User: The target is a DUF1311 domain-containing protein from an Alphaproteobacteria bacterium, and the binder is a 64-residue minibinder.

Target sequence: MKRPSRLFFAGLAAALVASPLASAQTAEDCGNLPGTSTTHDLDLCYDRVYQRADAELNTVYRQLTDRLADPSERELLQQAEEVWVQYRDKECAFETAGTREGTIHPIEVSICLTAKTQAHIEELQQQLNCPDGDPTCMHHKKEGGG

Starting binder: MEITENMTVEEFEEFIKEKGPAAFIVALLENRKKLLKTEKGRKVYAKFIRLLDENDKNGDLSSI

Backbone model:
Amino acid sequence: MKRPSRLFFAGLAAALVASPLASAQTAEDCGNLPGTSTTHDLDLCYDRVYQRADAELNTVYRQLTDRLADPSERELLQQAEEVWVQYRDKECAFETAGTREGTIHPIEVSICLTAKTQAHIEELQQQLNCPDGDPTCMHHKKEGGG
Amino acid sequence: MEITENMTVEEFEEFIKEKGPAAFIVALLENRKKLLKTEKGRKVYAKFIRLLDENDKNGDLSSI
């Protein structure tokens, strides 16, 4: 009873409408908010940019862990990532400490977190996208069957 | 109105009146690296952070 026979009717309608609107809604430029926008609106905008970067990091991290066949290598990656998350949070707290009590602070924190997260995504993508035959890319060799 | 190390408080007030505080914050952040290169730019950056903070206590930056 959780899966009624009307399933095919809903699938048809969703396929025609969702794709273009979803793509358009993911592009956000916090510099182009309307002139009536508040500082709170700006805070939310930069937070969304950070949340998108964080979600992308989680995606790349999952892709990399899925390619590692050896459980001990997966554990090393997980431990490194846990320390990196703490590093990111503490470093951004230090870098933004000068505005800690002020209007711009949450925006500066979001910008700092976004920048650190994007740089880390690039580091993980280098591992994910290593060329064939590179000895530093053990996960690629294992998945490709050599 | 571009934010430079030569920006005055009067120009800040005109910017806020004309475009609002959110637009000013965006412009300030976009110019942060350039402003922080010189002592004069660092003073300008710190001054406008303080002015924004003072007006945020009242919850309305339009009065800056």

What does the site look like?

Expert: The target's helices offer hydrophobic L42, I104, I107 and I111 alongside T39, E95 and E108, while its loops contribute G35, S37, T38, G102 and T103. The binder faces them with its second and third helices. All structures and outcomes here are computed, not measured.

User: What does E13K do in the binder's first helix?

Expert: Predicted binding is stronger, making this the current lead. Neither side chain holds a contact with the target. Binder R32 gains a hydrogen bond to the backbone of target E95, but any link to the charge reversal is indirect.

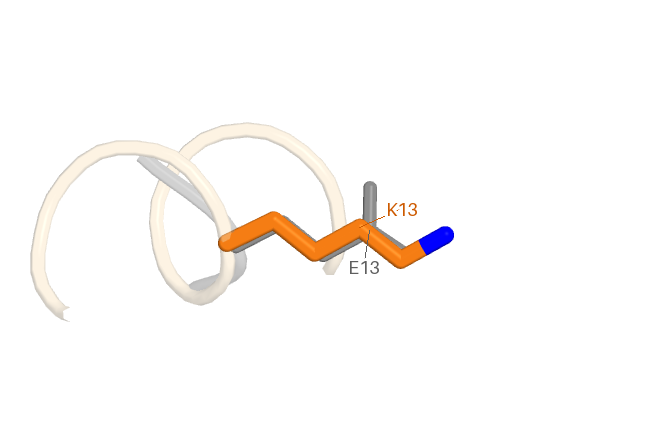
E13K, with the old side chain in gray overlaid on the new pose and the new one in orange; target residues would be blue, but none is near enough to draw. In every panel, a dashed line is a polar contact in that particular model; a bond that most other predictions lack is treated as absent in the text.

User: And A23P, early in the second helix?

Expert: Predicted affinity rises, and the replacement is kept. Alanine only grazes target G35, whereas proline rests against it. Proline is often tolerated in a helix's first turn, and its ring may suit this exposed stretch of target backbone.

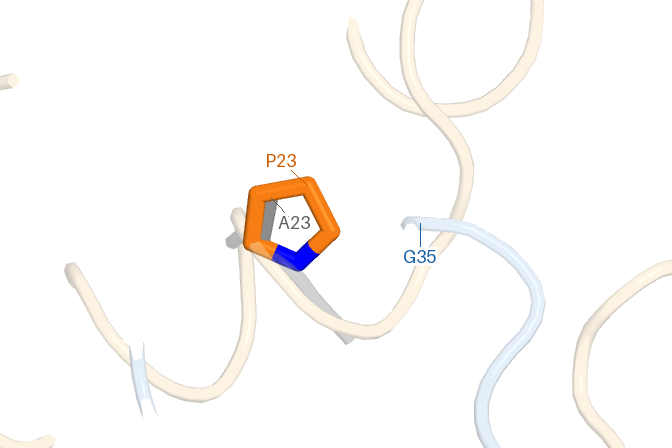
A23P beside target G35.

User: Next is P21I+I49A.

Expert: It outperforms in silico and becomes the current lead. In the second helix, I21 only brushes target S37, much as proline did. In the third, A49 gives up close packing on target I104, which binder Y45 now takes up. The smaller residue may let the helix settle, though neither replacement is tested alone.

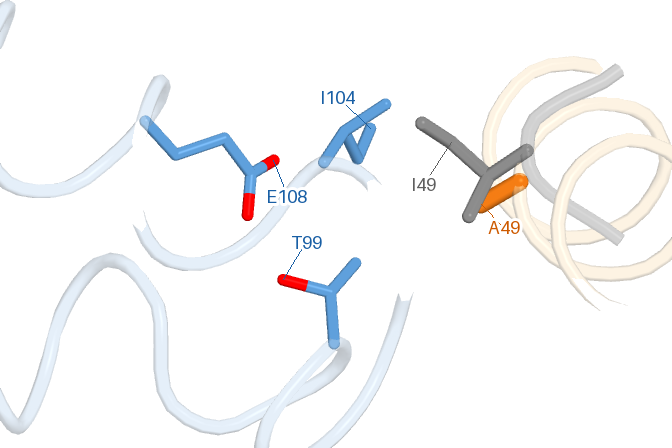
I49A with target T99, I104 and E108.

User: What about L29F, in the second helix?

Expert: Predicted binding is much weaker. Leucine lies against target I107 and I111, while the mutant cannot be placed reliably on the target. The ring may be too bulky, but no dependable structure shows this.

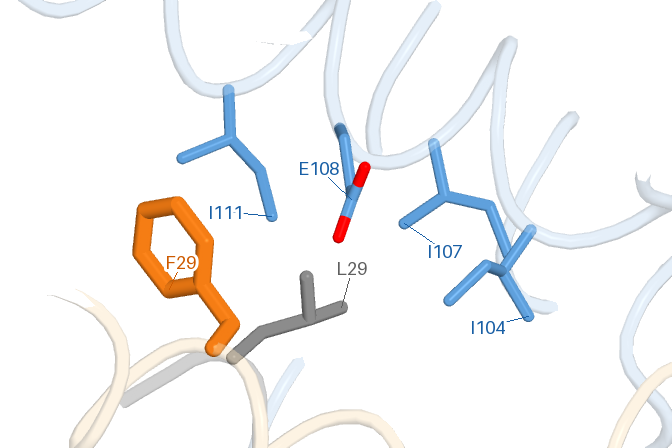
L29F with target I104, I107, E108 and I111.

User: How does A49L fare?

Expert: It is predicted to be strongly deleterious. Leucine presses on target I104, which alanine scarcely reaches, but binder L29 loses target I107 and I111, and R32 loses its bond to target E95. Bulk here seems to pry the neighboring helix away.

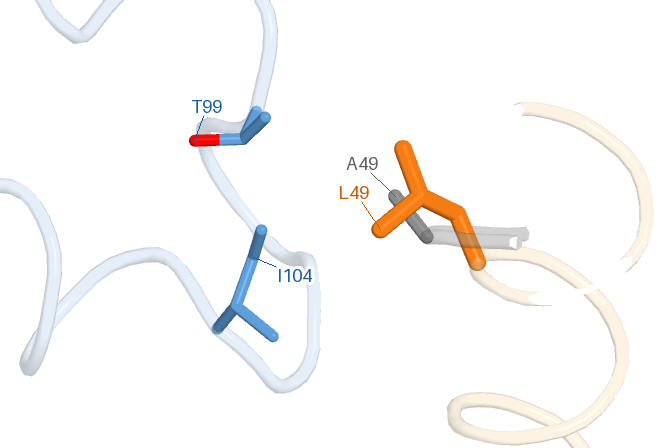
A49L with target T99 and I104.

User: And L29H?

Expert: Predicted affinity falls sharply. Histidine keeps target I111 but loses I107, and binder R32 and Y45 no longer pack against target E108. A polar ring is probably a poor match for these isoleucines.

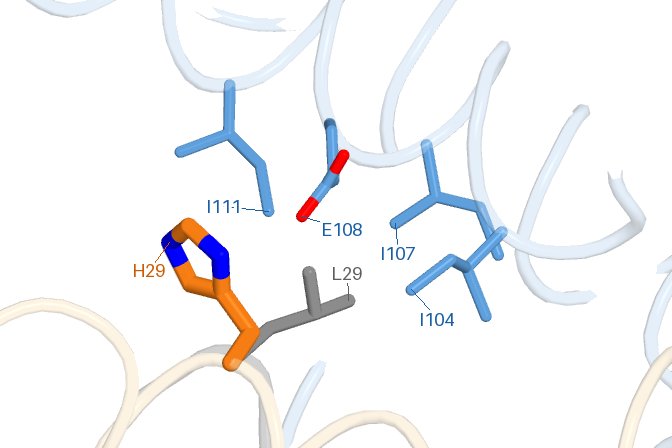
L29H with target I104, I107, E108 and I111.

User: What happens with I21T+Y45K?

Expert: This mutant is far less likely to bind, by the model, and has no trustworthy docked arrangement. It removes the third helix's tyrosine, which lies against target I104 and E108 and hydrogen-bonds to the latter. That loss looks costlier than changing the lightly engaged I21, but the effects cannot be separated.

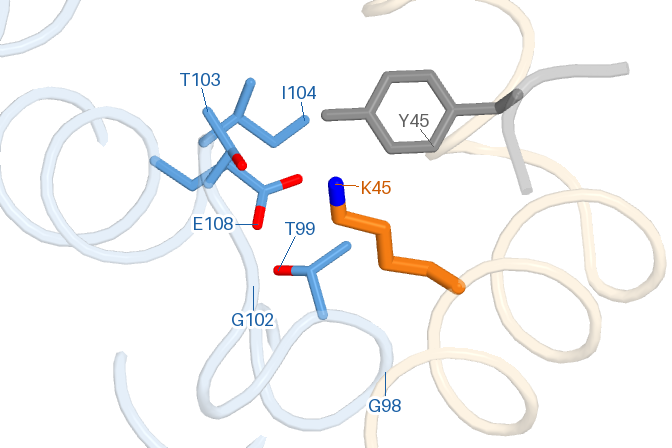
Y45K, overlaid on the earlier design's pose, with target residues including T99, I104 and E108.

User: And G20L+Y45W?

Expert: It underperforms badly in silico. Tryptophan retains target I104 but loses E108, and loop residue L20 loses glycine's faint contact with target G35. The binder shifts, moving its A22 from target S37 and L42 toward G31 and L33. Either replacement could be responsible.

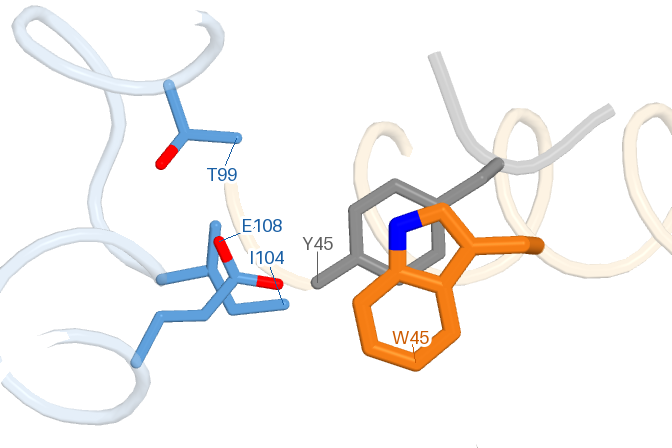
Y45W with target T99, I104 and E108.

User: What about Y45M+D56N, both in the third helix?

Expert: Predicted binding is far weaker. Methionine only skims target T99, I104 and E108, and lacks tyrosine's hydrogen-bonding hydroxyl. N56 bonds to target T39, where aspartate just grazed T103, but the pair still loses out.

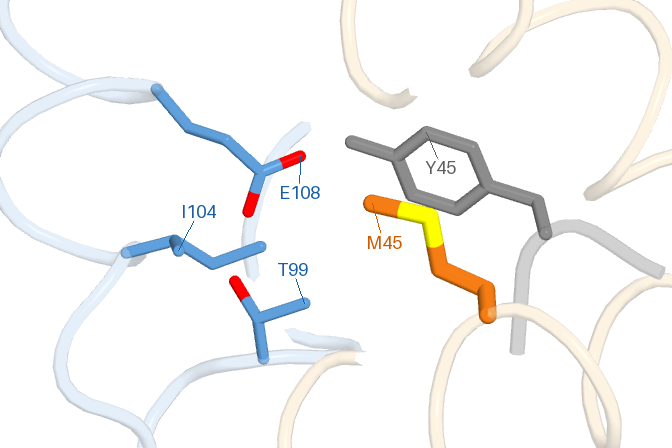
Y45M with target T99, I104 and E108.

User: How does L52Y do, on that same helix?

Expert: Predicted affinity drops steeply. Leucine sits at the fringe of target T103 and I104, while tyrosine contacts both firmly and adds T39. The contacts do not explain the drop, although the ring may crowd the interface.

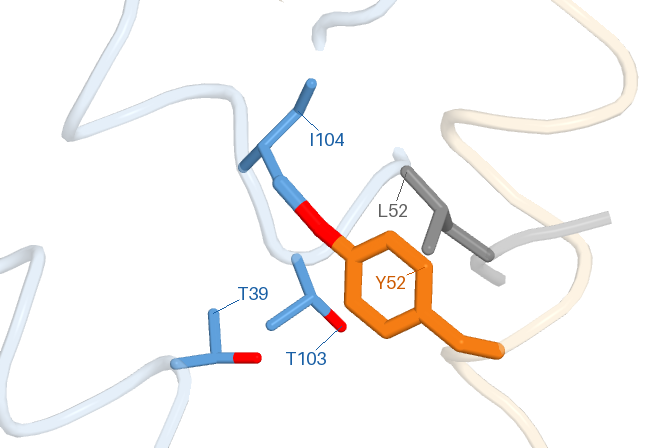
L52Y with target T39, T103 and I104.

User: And P23M?

Expert: It is predicted to be neutral, so proline stays. Methionine trades packing on target G35 for glancing contacts with G31 and L33, suggesting that proline's particular contact is dispensable.

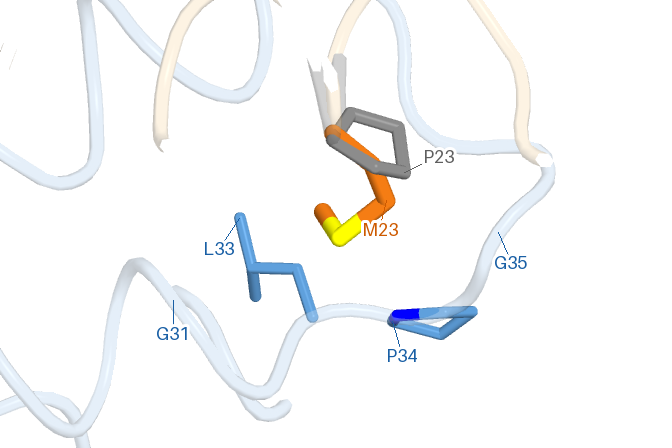
P23M with target G31, L33, P34 and G35.

User: What does Y45S do?

Expert: By the model, it is much less likely to bind. Serine keeps a hydroxyl but loses tyrosine's hold on target I104 and E108. As a lone replacement, it points to the value of a ring that both packs and carries the hydroxyl far enough.

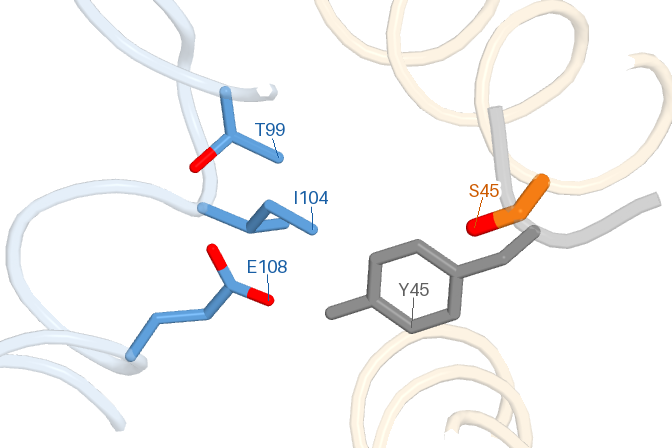
Y45S with target T99, I104 and E108.

User: Next is L52I+N55Y.

Expert: The pair is predicted to be beneficial and becomes the current lead. I52 sits snugly on target I104, which leucine only brushed, while position 55, also in the third helix, has no lasting target contact before or after. Binder I21 gains target T38, and D56 gains a hydrogen bond to target T39. Isoleucine's fit is a plausible cause, but Y55 may contribute.

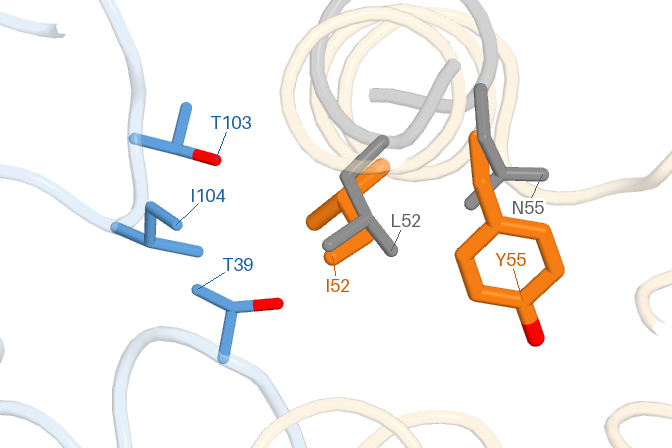
L52I+N55Y with target T39, T103 and I104.

User: What does L29F do in this background?

Expert: Predicted binding is again much weaker. This time phenylalanine is placed, adding target I104 and E108 to leucine's I107 and I111, while binder I21 and D53 lose their packing on target T38 and G102. The larger ring may disturb the overall fit.

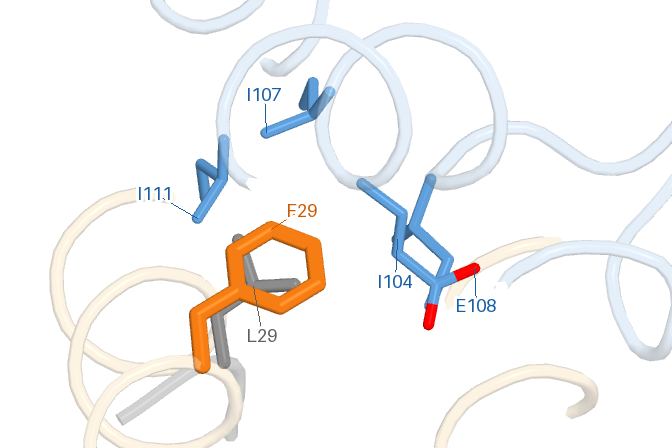
L29F with target I104, I107, E108 and I111.

User: And I21F+D53T?

Expert: Predicted affinity is essentially unchanged, and the current lead stands. F21 gives up target T38 for light contact with G35 and T39. In the third helix, T53 preserves aspartate's hydrogen bonds to target T103, including its backbone, so bonding may matter more than charge here.

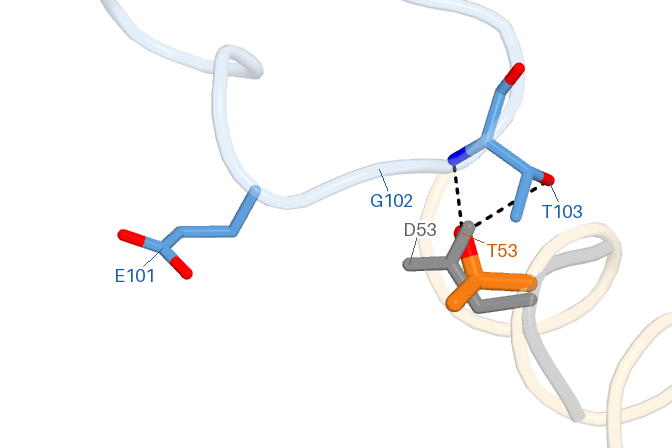
D53T with target E101, G102 and T103.

User: What about V26L, in the second helix?

Expert: It is predicted to be neutral and is not kept. Leucine retains valine's contacts with target G31 and L42 and also reaches Y46. There seems to be room here, but no reward for filling it.

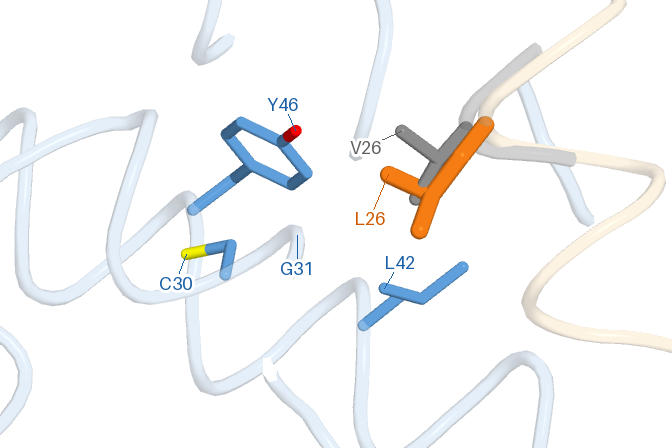
V26L with target C30, G31, L42 and Y46.

User: How does P23A+I52W fare?

Expert: It underperforms heavily in silico. A23 loses proline's slight contact with target G35. W52 keeps target I104, adds I107 and hydrogen-bonds to T39, but binder I21, I25 and V26 lose target T38, T39 and L42, respectively. Tryptophan may wedge the second helix away, though the reversal of A23P could also contribute.

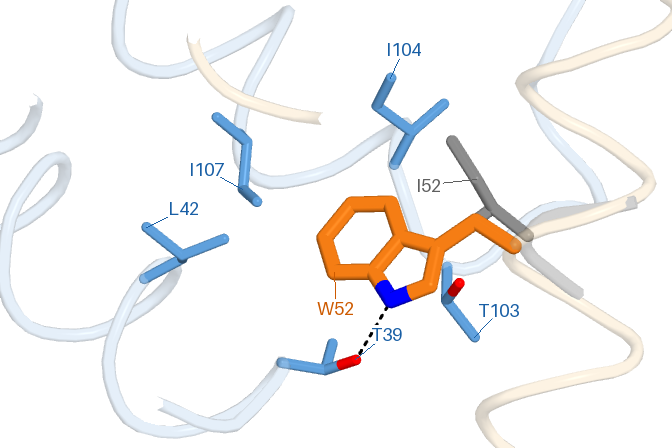
I52W with target T39, L42, T103, I104 and I107.

User: And I25L+L28M, both in the second helix?

Expert: Predicted binding is weaker, so neither is kept. L25 meets target T39, L42 and I104 just as isoleucine does, and position 28 still only grazes I104. Binder D53 and D56 lose packing on target G102 and T103, hinting at a subtle change in fit that cannot be assigned to either replacement.

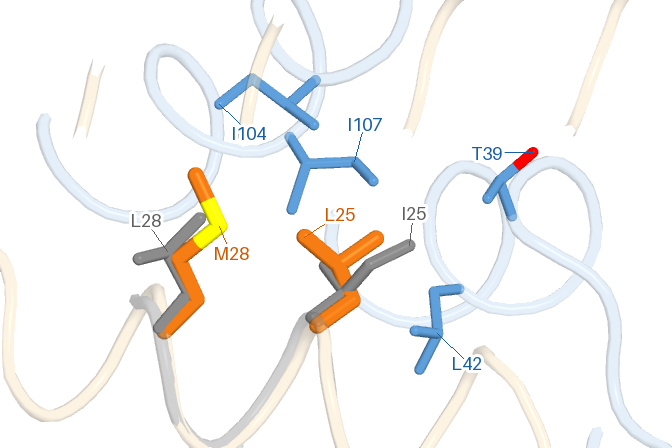
I25L+L28M with target T39, L42, I104 and I107.

User: Which design comes out best overall?

Expert: It is E13K+P21I+A23P+I49A+L52I+N55Y, with a confidently modelled interface and far stronger predicted binding than the start.

Final binder: MEITENMTVEEFKEFIKEKGIAPFIVALLENRKKLLKTEKGRKVYAKFARLIDEYDKNGDLSSI

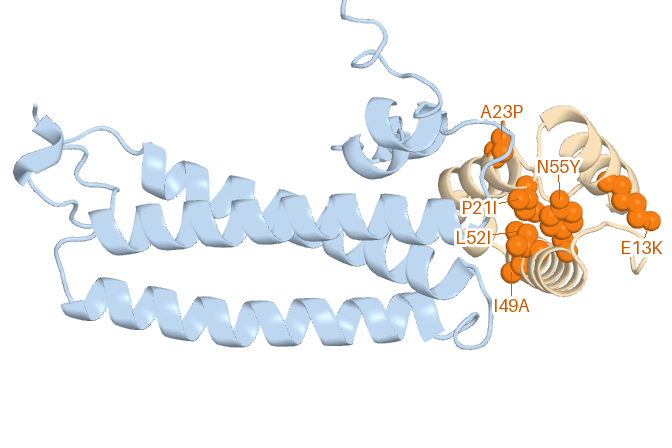
The final complex, with the target pale blue, the binder pale orange and side chains that differ from the start as orange spheres.

User: What does this target want from a binder?

Expert: The predictions favor an aliphatic center: binder I25 against target T39, L42 and I104, valine or leucine at 26 against target G31 and L42, L29 against target I107 and I111, and I52 against target I104. Binder position 49 does best small.

Around that center, they favor polar anchors. Binder R32 forms a salt bridge with target E108 and bonds to the E95 backbone, while binder Y45 packs against and bonds to E108. Aspartate or threonine at binder position 53 bonds to target T103, and binder D56 bonds to target T39 and T103. Binder positions 21 and 23 appear more forgiving.

The predictions argue against replacing Y45, putting leucine at 49, or placing aromatic rings at 29 or 52. Extra contacts from a larger side chain often come at the expense of those its neighbors make.